Mutations in a minibinder against a CBM20 domain

The target was the CBM20 domain of cyclomaltodextrin glucanotransferase from Bacillus sp.: VLSGNQVSVRFGVNNATTSPGTNLYIVGNVNELGNWDADKAIGPMFNQVMYQYPTWYYDISVPAGKNLEYKYIKKDQNGNVVWQSGNNRTYTSPTTGTDTVMINW

The starting design was a 71-residue minibinder: LDEPYATVEVEGKEFEVWVSALWKNILQVWIKRGGEFFPPQNVFVPRPMDELSREEVLDVAREAVRRALRQ

Here is the predicted structure of the unmutated complex.
Amino acid sequence: VLSGNQVSVRFGVNNATTSPGTNLYIVGNVNELGNWDADKAIGPMFNQVMYQYPTWYYDISVPAGKNLEYKYIKKDQNGNVVWQSGNNRTYTSPTTGTDTVMINW
Amino acid sequence: LDEPYATVEVEGKEFEVWVSALWKNILQVWIKRGGEFFPPQNVFVPRPMDELSREEVLDVAREAVRRALRQ
Repeated sequence: VLSGNQVSVRFGVNNATTSPGTNLYIVGNVNELGNWDADKAIGPMFNQVMYQYPTWYYDISVPAGKNLEYKYIKKDQNGNVVWQSGNNRTYTSPTTGTDTVMINW
Repeated sequence: LDEPYATVEVEGKEFEVWVSALWKNILQVWIKRGGEFFPPQNVFVPRPMDELSREEVLDVAREAVRRALRQ
């Protein structure tokens, strides 16, 4: 895939319970996902309208046809971060169109 | 867990509320009554939280409670 093409992907995470002041963000291995820097993680994610708390989602423009790695994180108002456990999640974005990727916390 | 922002009364009932800025023009309100949290509510606001008066924020919290009661 040539550089410059972007596709919109809806990233979502189920069962992501939090408390007042703590929200969900996504972070991953591309600029559009903050290059693994928790301070640049994408969010706070939404938890109403299309899906309801404790499901969180966010539509992100990412490189088309790209192998992505990502994790969800919970961040509180003091900057404390809790990373989703386990291995990095992997996902290959479509070359055209849109997609939705739902996982569990 | 931080202390609640306030206790508000809606429809004759008292609710503890926590309010934080989610985005520039969106406040997230957590609502508790009887030891249980309602699903949090996001309420659009015309100005950032630090530019709203306390009474404006309380009005937002009461609106959030009304929405939660209808879900």

All structures and effects on binding described here were computed, and none was measured in an experiment.

The first mutant had alanine in place of the binder's Trp23, on strand 2, and tryptophan in place of Asn42, on strand 5. Predicted binding was essentially unchanged, so the starting design remained the incumbent. Alanine gave up packing against target Pro44, Phe46 and Tyr58 and a hydrogen bond to the Pro44 backbone. Trp42 kept a hydrogen bond to target Asn47 and lay against Phe46, Asn47 and Gln48, so one aromatic surface may have compensated for the other.

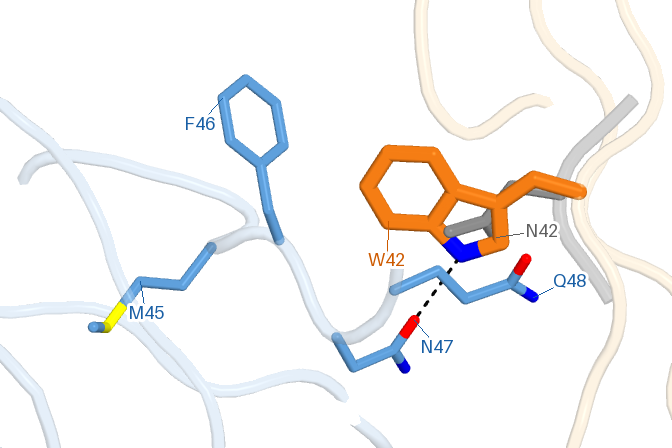
Tryptophan (orange) in place of binder Asn42 (gray), with target Met45, Phe46, Asn47 and Gln48 in blue. Here and below, any dashes link polar atoms that lie close in one sampled model; a bond that most other predictions lack is treated as absent in the text.

Next came glutamine in place of Asp2, tyrosine in place of Trp23, alanine in place of Trp30 and serine in place of Gln41. This binder was inferior by the score. It adopted a different pose, with Tyr23 at target Thr18, Ser19, Pro20 and Tyr53, the patch that Trp30 on strand 3 had covered, and Gln2 at target Val49. Removing the large ring at position 30 may have allowed the rearrangement.

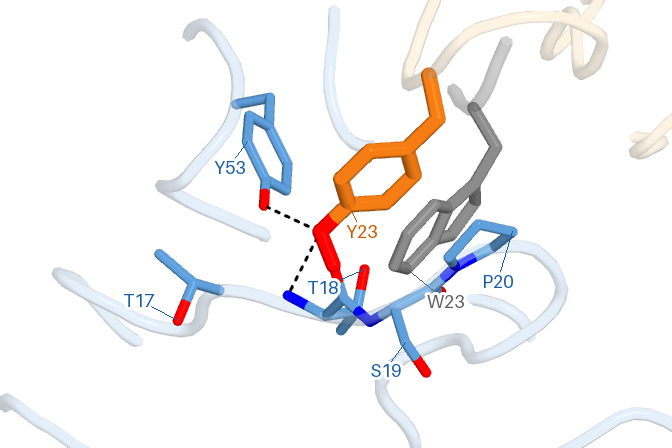
Tyrosine in place of binder Trp23 near target Thr18, Ser19, Pro20 and Tyr53, with the old binder overlaid on the new pose.

Threonine in place of the binder's Asn42 was expected to hurt. Asparagine had hydrogen-bonded to target Asn47 and, through its backbone, to Gln48, whereas threonine merely rested against Gln48. Its short, branched side chain probably could not reproduce the reach of the amide.

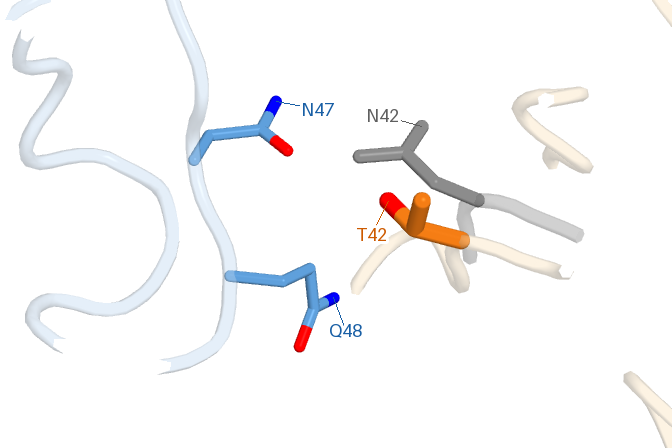
Threonine in place of binder Asn42, beside target Asn47 and Gln48.

Phenylalanine in place of Ser20, on binder strand 2, together with tryptophan in place of Phe37, on strand 4, improved predicted binding, and this mutant became the incumbent. Serine had made no lasting contact, while Phe20 lay against target Pro20, Gly21 and Gln77. Trp37 met target Pro20 as its predecessor had. Aromatic faces generally pack well on proline rings, which could explain the gain, though it could not be assigned to either mutation alone.

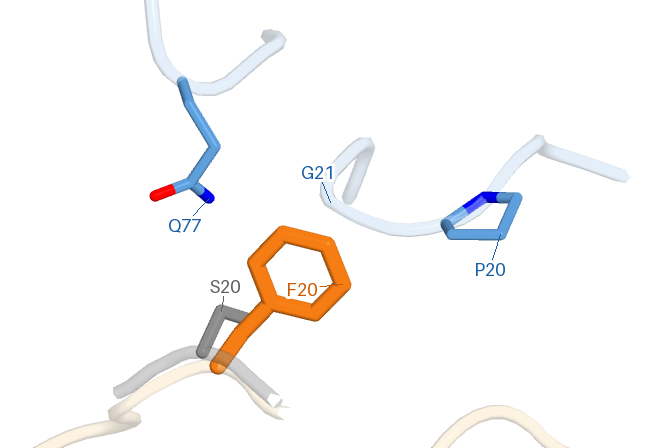
Phenylalanine in place of binder Ser20, with target Pro20, Gly21 and Gln77.

With asparagine in place of both Phe20 and Gln41 in the binder, predicted binding was greatly reduced. The mutations removed the ring beside target Pro20 and shortened a strand 5 side chain that had hydrogen-bonded to target Gln48. The binder could no longer be placed reliably, so its new contacts could not be interpreted.

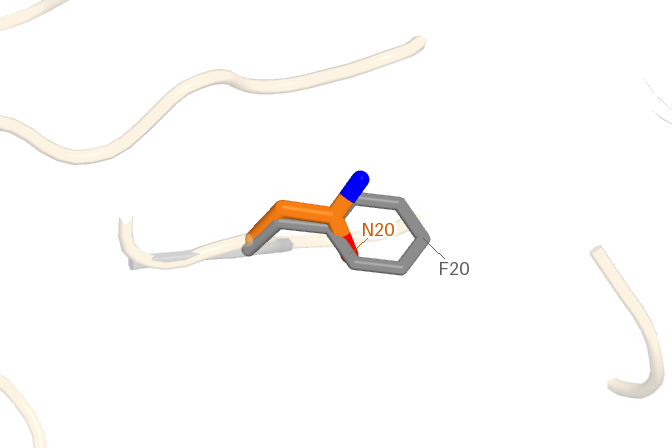
Asparagine in place of binder Phe20, with the old binder overlaid on the new pose and no target residue near enough to draw.

Alanine in place of the binder's Trp23, this time alone, was computed to be unfavorable. The indole had covered target Gly43, Pro44 and Tyr58, and the methyl group made no persistent contact. This supported the idea that Trp42 had offset a loss in the first mutant.

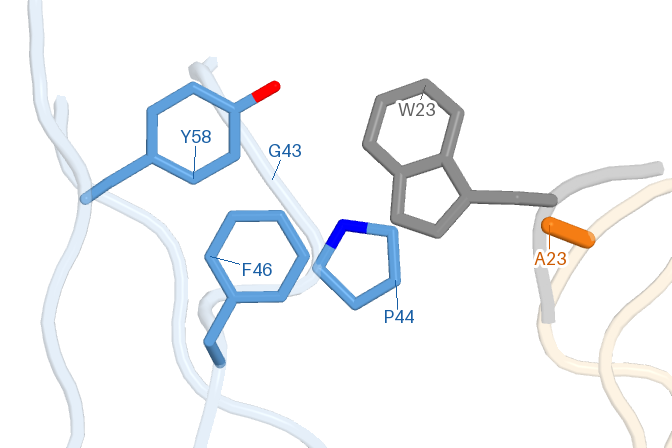
Alanine in place of binder Trp23, with target Gly43, Pro44, Phe46 and Tyr58.

A mutant with phenylalanine in place of Trp23 and valine in place of Trp30 was far inferior by the score. No trustworthy pose emerged. Trp23 had covered the target's Pro44 patch and Trp30 its Ser19, Pro20 and Tyr53, so shrinking both may have left too little surface to hold the binder in position.

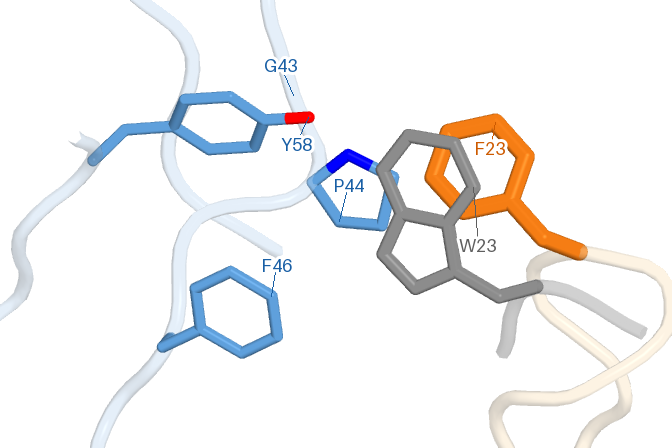
Phenylalanine in place of binder Trp23, with target Gly43, Pro44, Phe46 and Tyr58.

Phenylalanine in place of Trp18, on binder strand 2, reduced predicted binding. Tryptophan had reached target Pro20, and the smaller ring found no steady partner. Hydrogen bonds gained elsewhere, including one from binder Gln71 to target Gln52, apparently did not compensate.

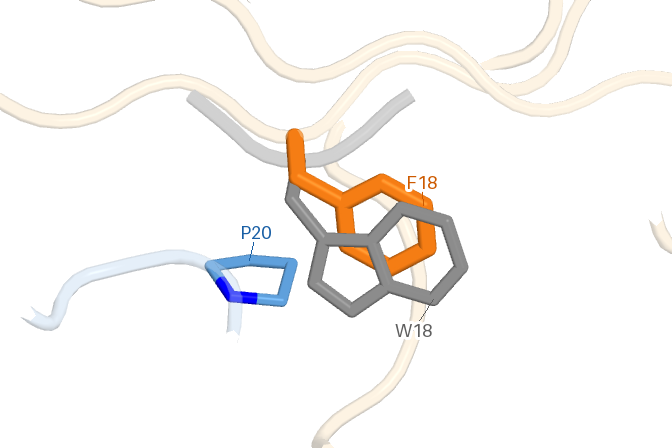
Phenylalanine in place of binder Trp18, with target Pro20.

Proline in place of the binder's Trp23 was expected to hurt. It retained contact with target Pro44 but not Gly43 or Tyr58, while binder Trp18 came away from target Pro20 and binder Leu22 from target Pro44. Besides being smaller, proline constrains the backbone, which may have disturbed its neighbors along strand 2.

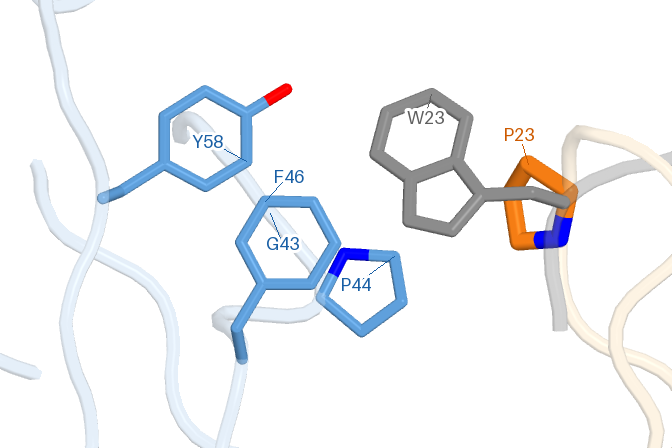
Proline in place of binder Trp23, with target Gly43, Pro44, Phe46 and Tyr58.

The next mutant combined glycine in place of Ala6, tyrosine in place of Trp18, arginine in place of Trp23 and histidine in place of Asn42. The set was computed to be favorable, and all four were carried forward. Arg23 lay along target Pro44, Phe46 and Tyr58 and hydrogen-bonded to Tyr58 and the Pro44 backbone, as its long stem and polar tip allow. His42 preserved asparagine's hydrogen bonds, added one to the backbone of target Asn47, and packed against Phe46 and Asn47. Binder Leu22 and Ile26 also closed on target Phe46. Neither Gly6, on strand 1, nor Tyr18 made steady contact in this model, so Arg23 and His42 seemed the likelier contributors, although no mutation was isolated.

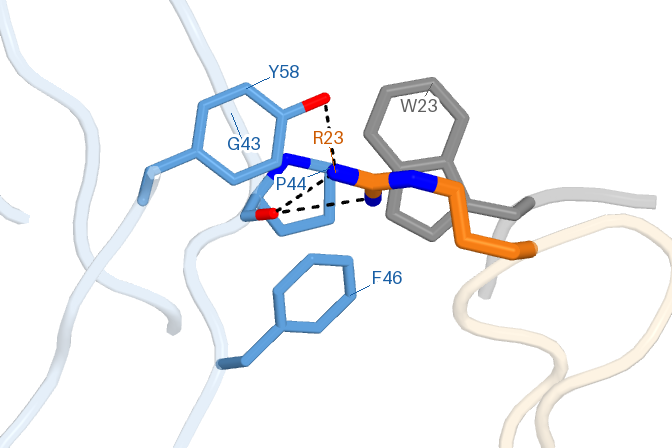
Arginine in place of binder Trp23, with target Gly43, Pro44, Phe46 and Tyr58.

Isoleucine in place of Phe20 gave a binder that was inferior by the score. The branched side chain lost target Pro20 and only grazed Gly21 and Gln77, and binder Trp30 slipped off target Thr18 and Ser19. Hydrophobicity alone seemed insufficient to replace the flat ring.

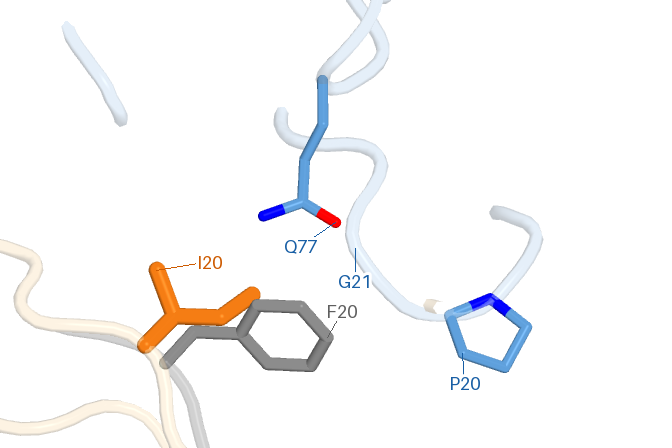
Isoleucine in place of binder Phe20, with target Pro20, Gly21 and Gln77.

The binder then received methionine in place of Leu22, tryptophan in place of Arg23, asparagine in place of Pro40 and threonine in place of His42. Predicted binding was sharply reduced, and the pose became uncertain. The replaced residues had engaged target Pro44, Phe46, Asn47, Gln48, Tyr53 and Tyr58, so much of the interface changed at once. Threonine at position 42 had been unfavorable earlier, but its share here was unknown.

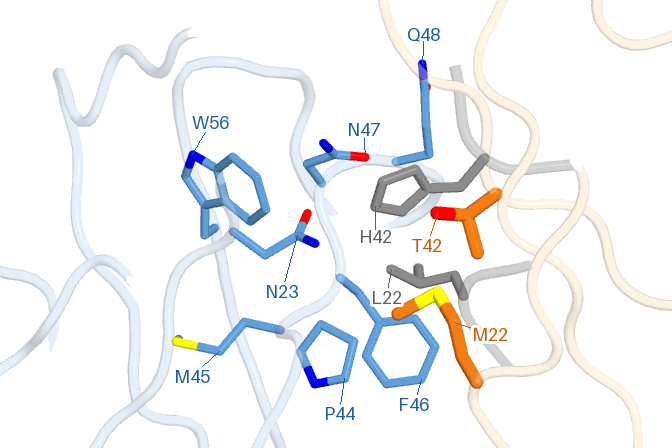
Threonine in place of binder His42 and methionine in place of Leu22, with target residues including Pro44, Phe46, Asn47 and Gln48.

Asparagine in place of the binder's Phe20, now alone, left predicted binding about the same, and the incumbent was retained. Asn20 had no lasting contact, but binder Leu1 picked up target Gly21 and Gln77, perhaps standing in for the ring. Phe20 thus appeared dispensable in this background, and the earlier double asparagine result could not simply be blamed on its loss.

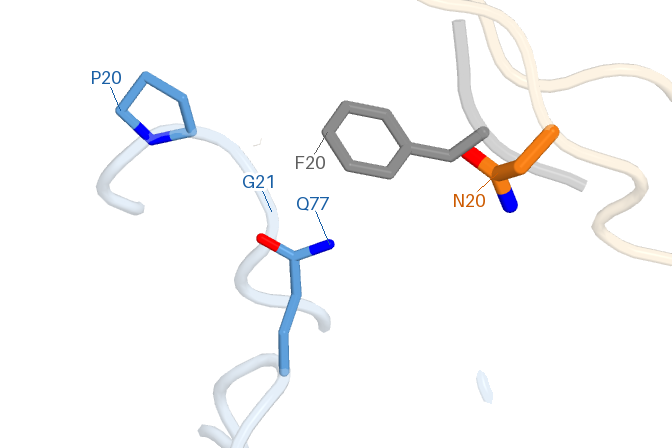
Asparagine in place of binder Phe20, with target Pro20, Gly21 and Gln77.

Tyrosine in place of Gln41, on binder strand 5, was computed to be unfavorable. Glutamine had hydrogen-bonded to target Gln48, which tyrosine only brushed. The adjacent binder His42 also lost its bond to the backbone of target Asn47, suggesting that the bulky ring unsettled this polar network.

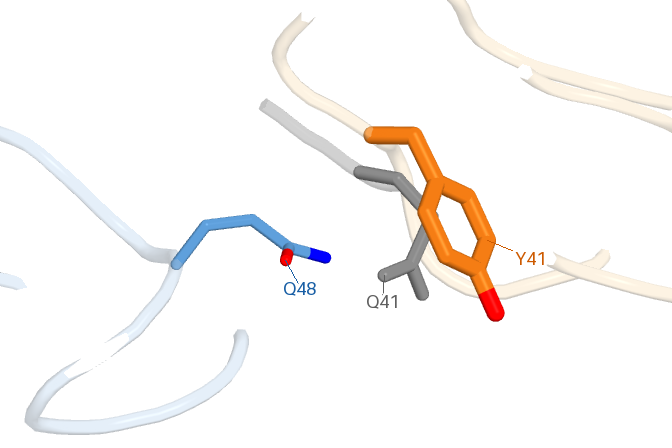
Tyrosine in place of binder Gln41, with target Gln48.

Histidine in place of Gln28, on binder strand 3, was expected to help and joined the incumbent. Glutamine had hydrogen-bonded to target Asn23. Histidine kept that bond, added one to target Asn47 and rested against Trp56. A ring able both to pack and to hydrogen-bond probably suited this mixed surface, even though some packing was lost elsewhere, including that of binder Ile26 on target Phe46.

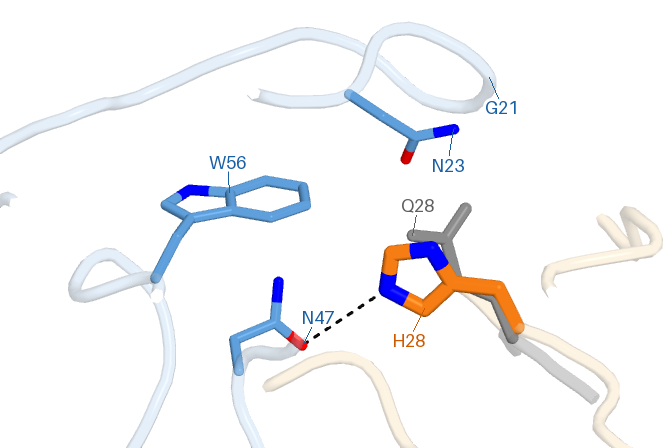
Histidine in place of binder Gln28, with target Gly21, Asn23, Asn47 and Trp56.

Phenylalanine in place of the binder's Arg23, with leucine in place of the loop residue Pro39, was computed to be strongly unfavorable. Phe23 still touched target Pro44 and Phe46 but could not make arginine's hydrogen bonds, and binder His28 lost target Asn47 and Trp56. Leu39 gained packing against target Gln52 and Tyr53. The missing polar contacts were a plausible cause, as was a loop loosened by removing proline.

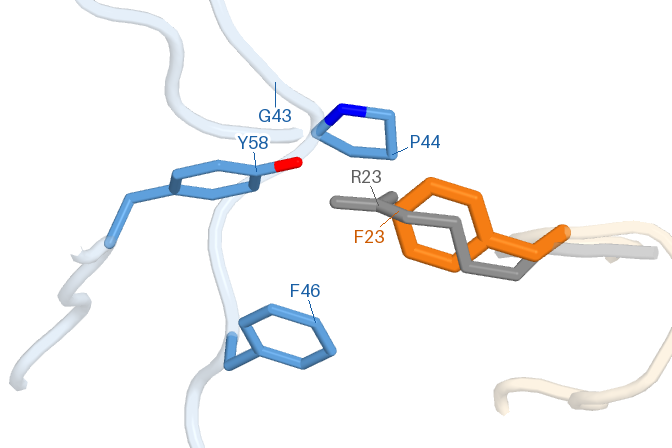
Phenylalanine in place of binder Arg23, with target Gly43, Pro44, Phe46 and Tyr58.

Lysine in place of Met49, in a binder loop, was superior by the score and was kept. Neither side chain made steady contact with the target, so the contacts did not explain the gain.

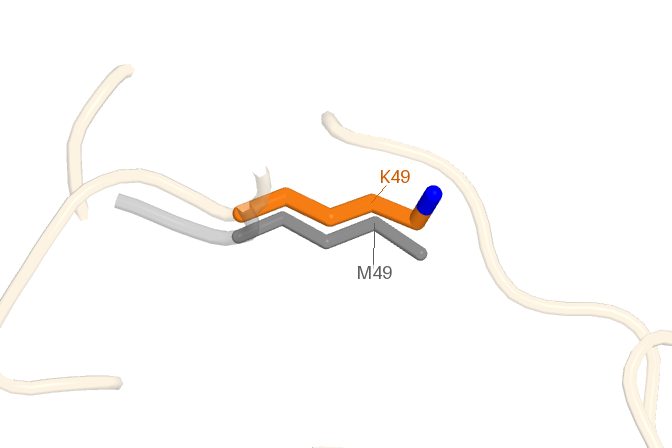
Lysine in place of binder Met49, with no target residue near enough to draw.

Alanine in place of the binder's Arg23 and glutamine in place of His28 were together expected to hurt badly. Alanine abandoned target Pro44, Phe46 and Tyr58, while glutamine bonded to target Asn23 without histidine's contacts to Asn47 and Trp56. Binder Tyr18, which in the incumbent now reached target Pro20, also lost that contact. Earlier single mutants suggested that both mutations contributed.

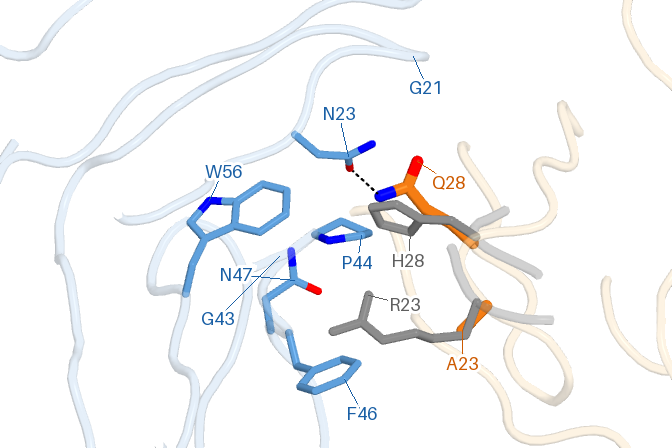
Glutamine in place of binder His28 and alanine in place of Arg23, with target residues including Asn23, Pro44, Phe46, Asn47 and Trp56.

Another mutant carried isoleucine in place of Tyr18, valine in place of Ile26, serine in place of His42 and asparagine in place of Gln71. Predicted binding was reduced. Ile18 still met target Pro20, Val26 packed against target Phe46, and Asn71 gave up only a glancing contact. Ser42 touched target Phe46 and bonded to the Asn47 backbone but lost Gln48, as did binder Gln41. The thinner network along strand 5 was a reasonable suspect, though it was not tested separately.

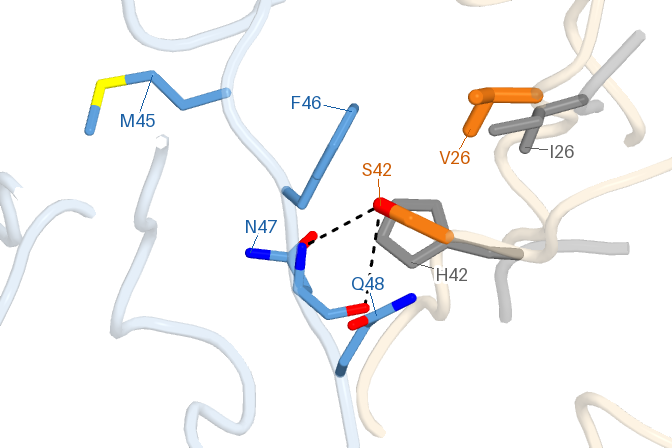
Serine in place of binder His42 and valine in place of Ile26, with target Met45, Phe46, Asn47 and Gln48.

The best design overall carried Gly6, Tyr18, Phe20, Arg23, His28, Trp37, His42 and Lys49. It was far superior to the start by the score, and its interface was predicted with confidence. Its sequence was: LDEPYGTVEVEGKEFEVYVFALRKNILHVWIKRGGEWFPPQHVFVPRPKDELSREEVLDVAREAVRRALRQ

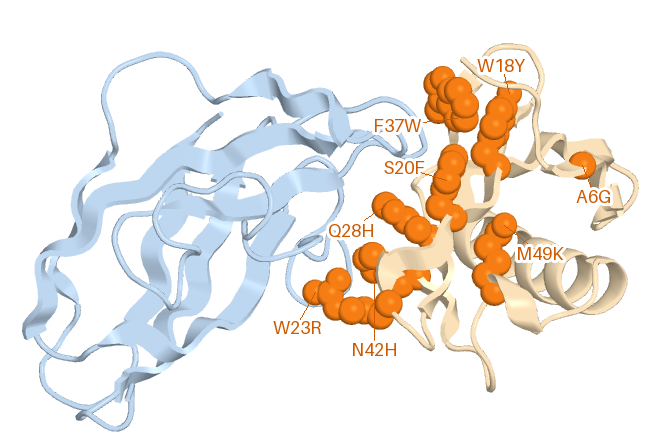
The final complex, with the target pale blue, the binder pale orange and the side chains that differ from the start as orange spheres.

The predictions favored side chains that combined packing with hydrogen bonding along the target loop from Pro44 to Gln48. In the binder, these were Arg23 against target Pro44, Phe46 and Tyr58, His28 against target Asn47 and Trp56, and His42 against target Phe46, Asn47 and Gln48, supported by the binder's nonpolar Leu22 and the amide of Gln41. Around target Pro20 they favored an aromatic cluster of binder Tyr18, Phe20, Trp30 and Trp37, with Trp30 and Pro40 also covering target Tyr53, although binder position 20 tolerated asparagine.

They disfavored alanine or proline at binder position 23, threonine at 42, tyrosine at 41, isoleucine at 20 and phenylalanine in place of Trp18. Mutants that shrank Trp30 or replaced Arg23 also fared worse, always alongside other mutations, and the largest predicted losses came when several interface positions changed together.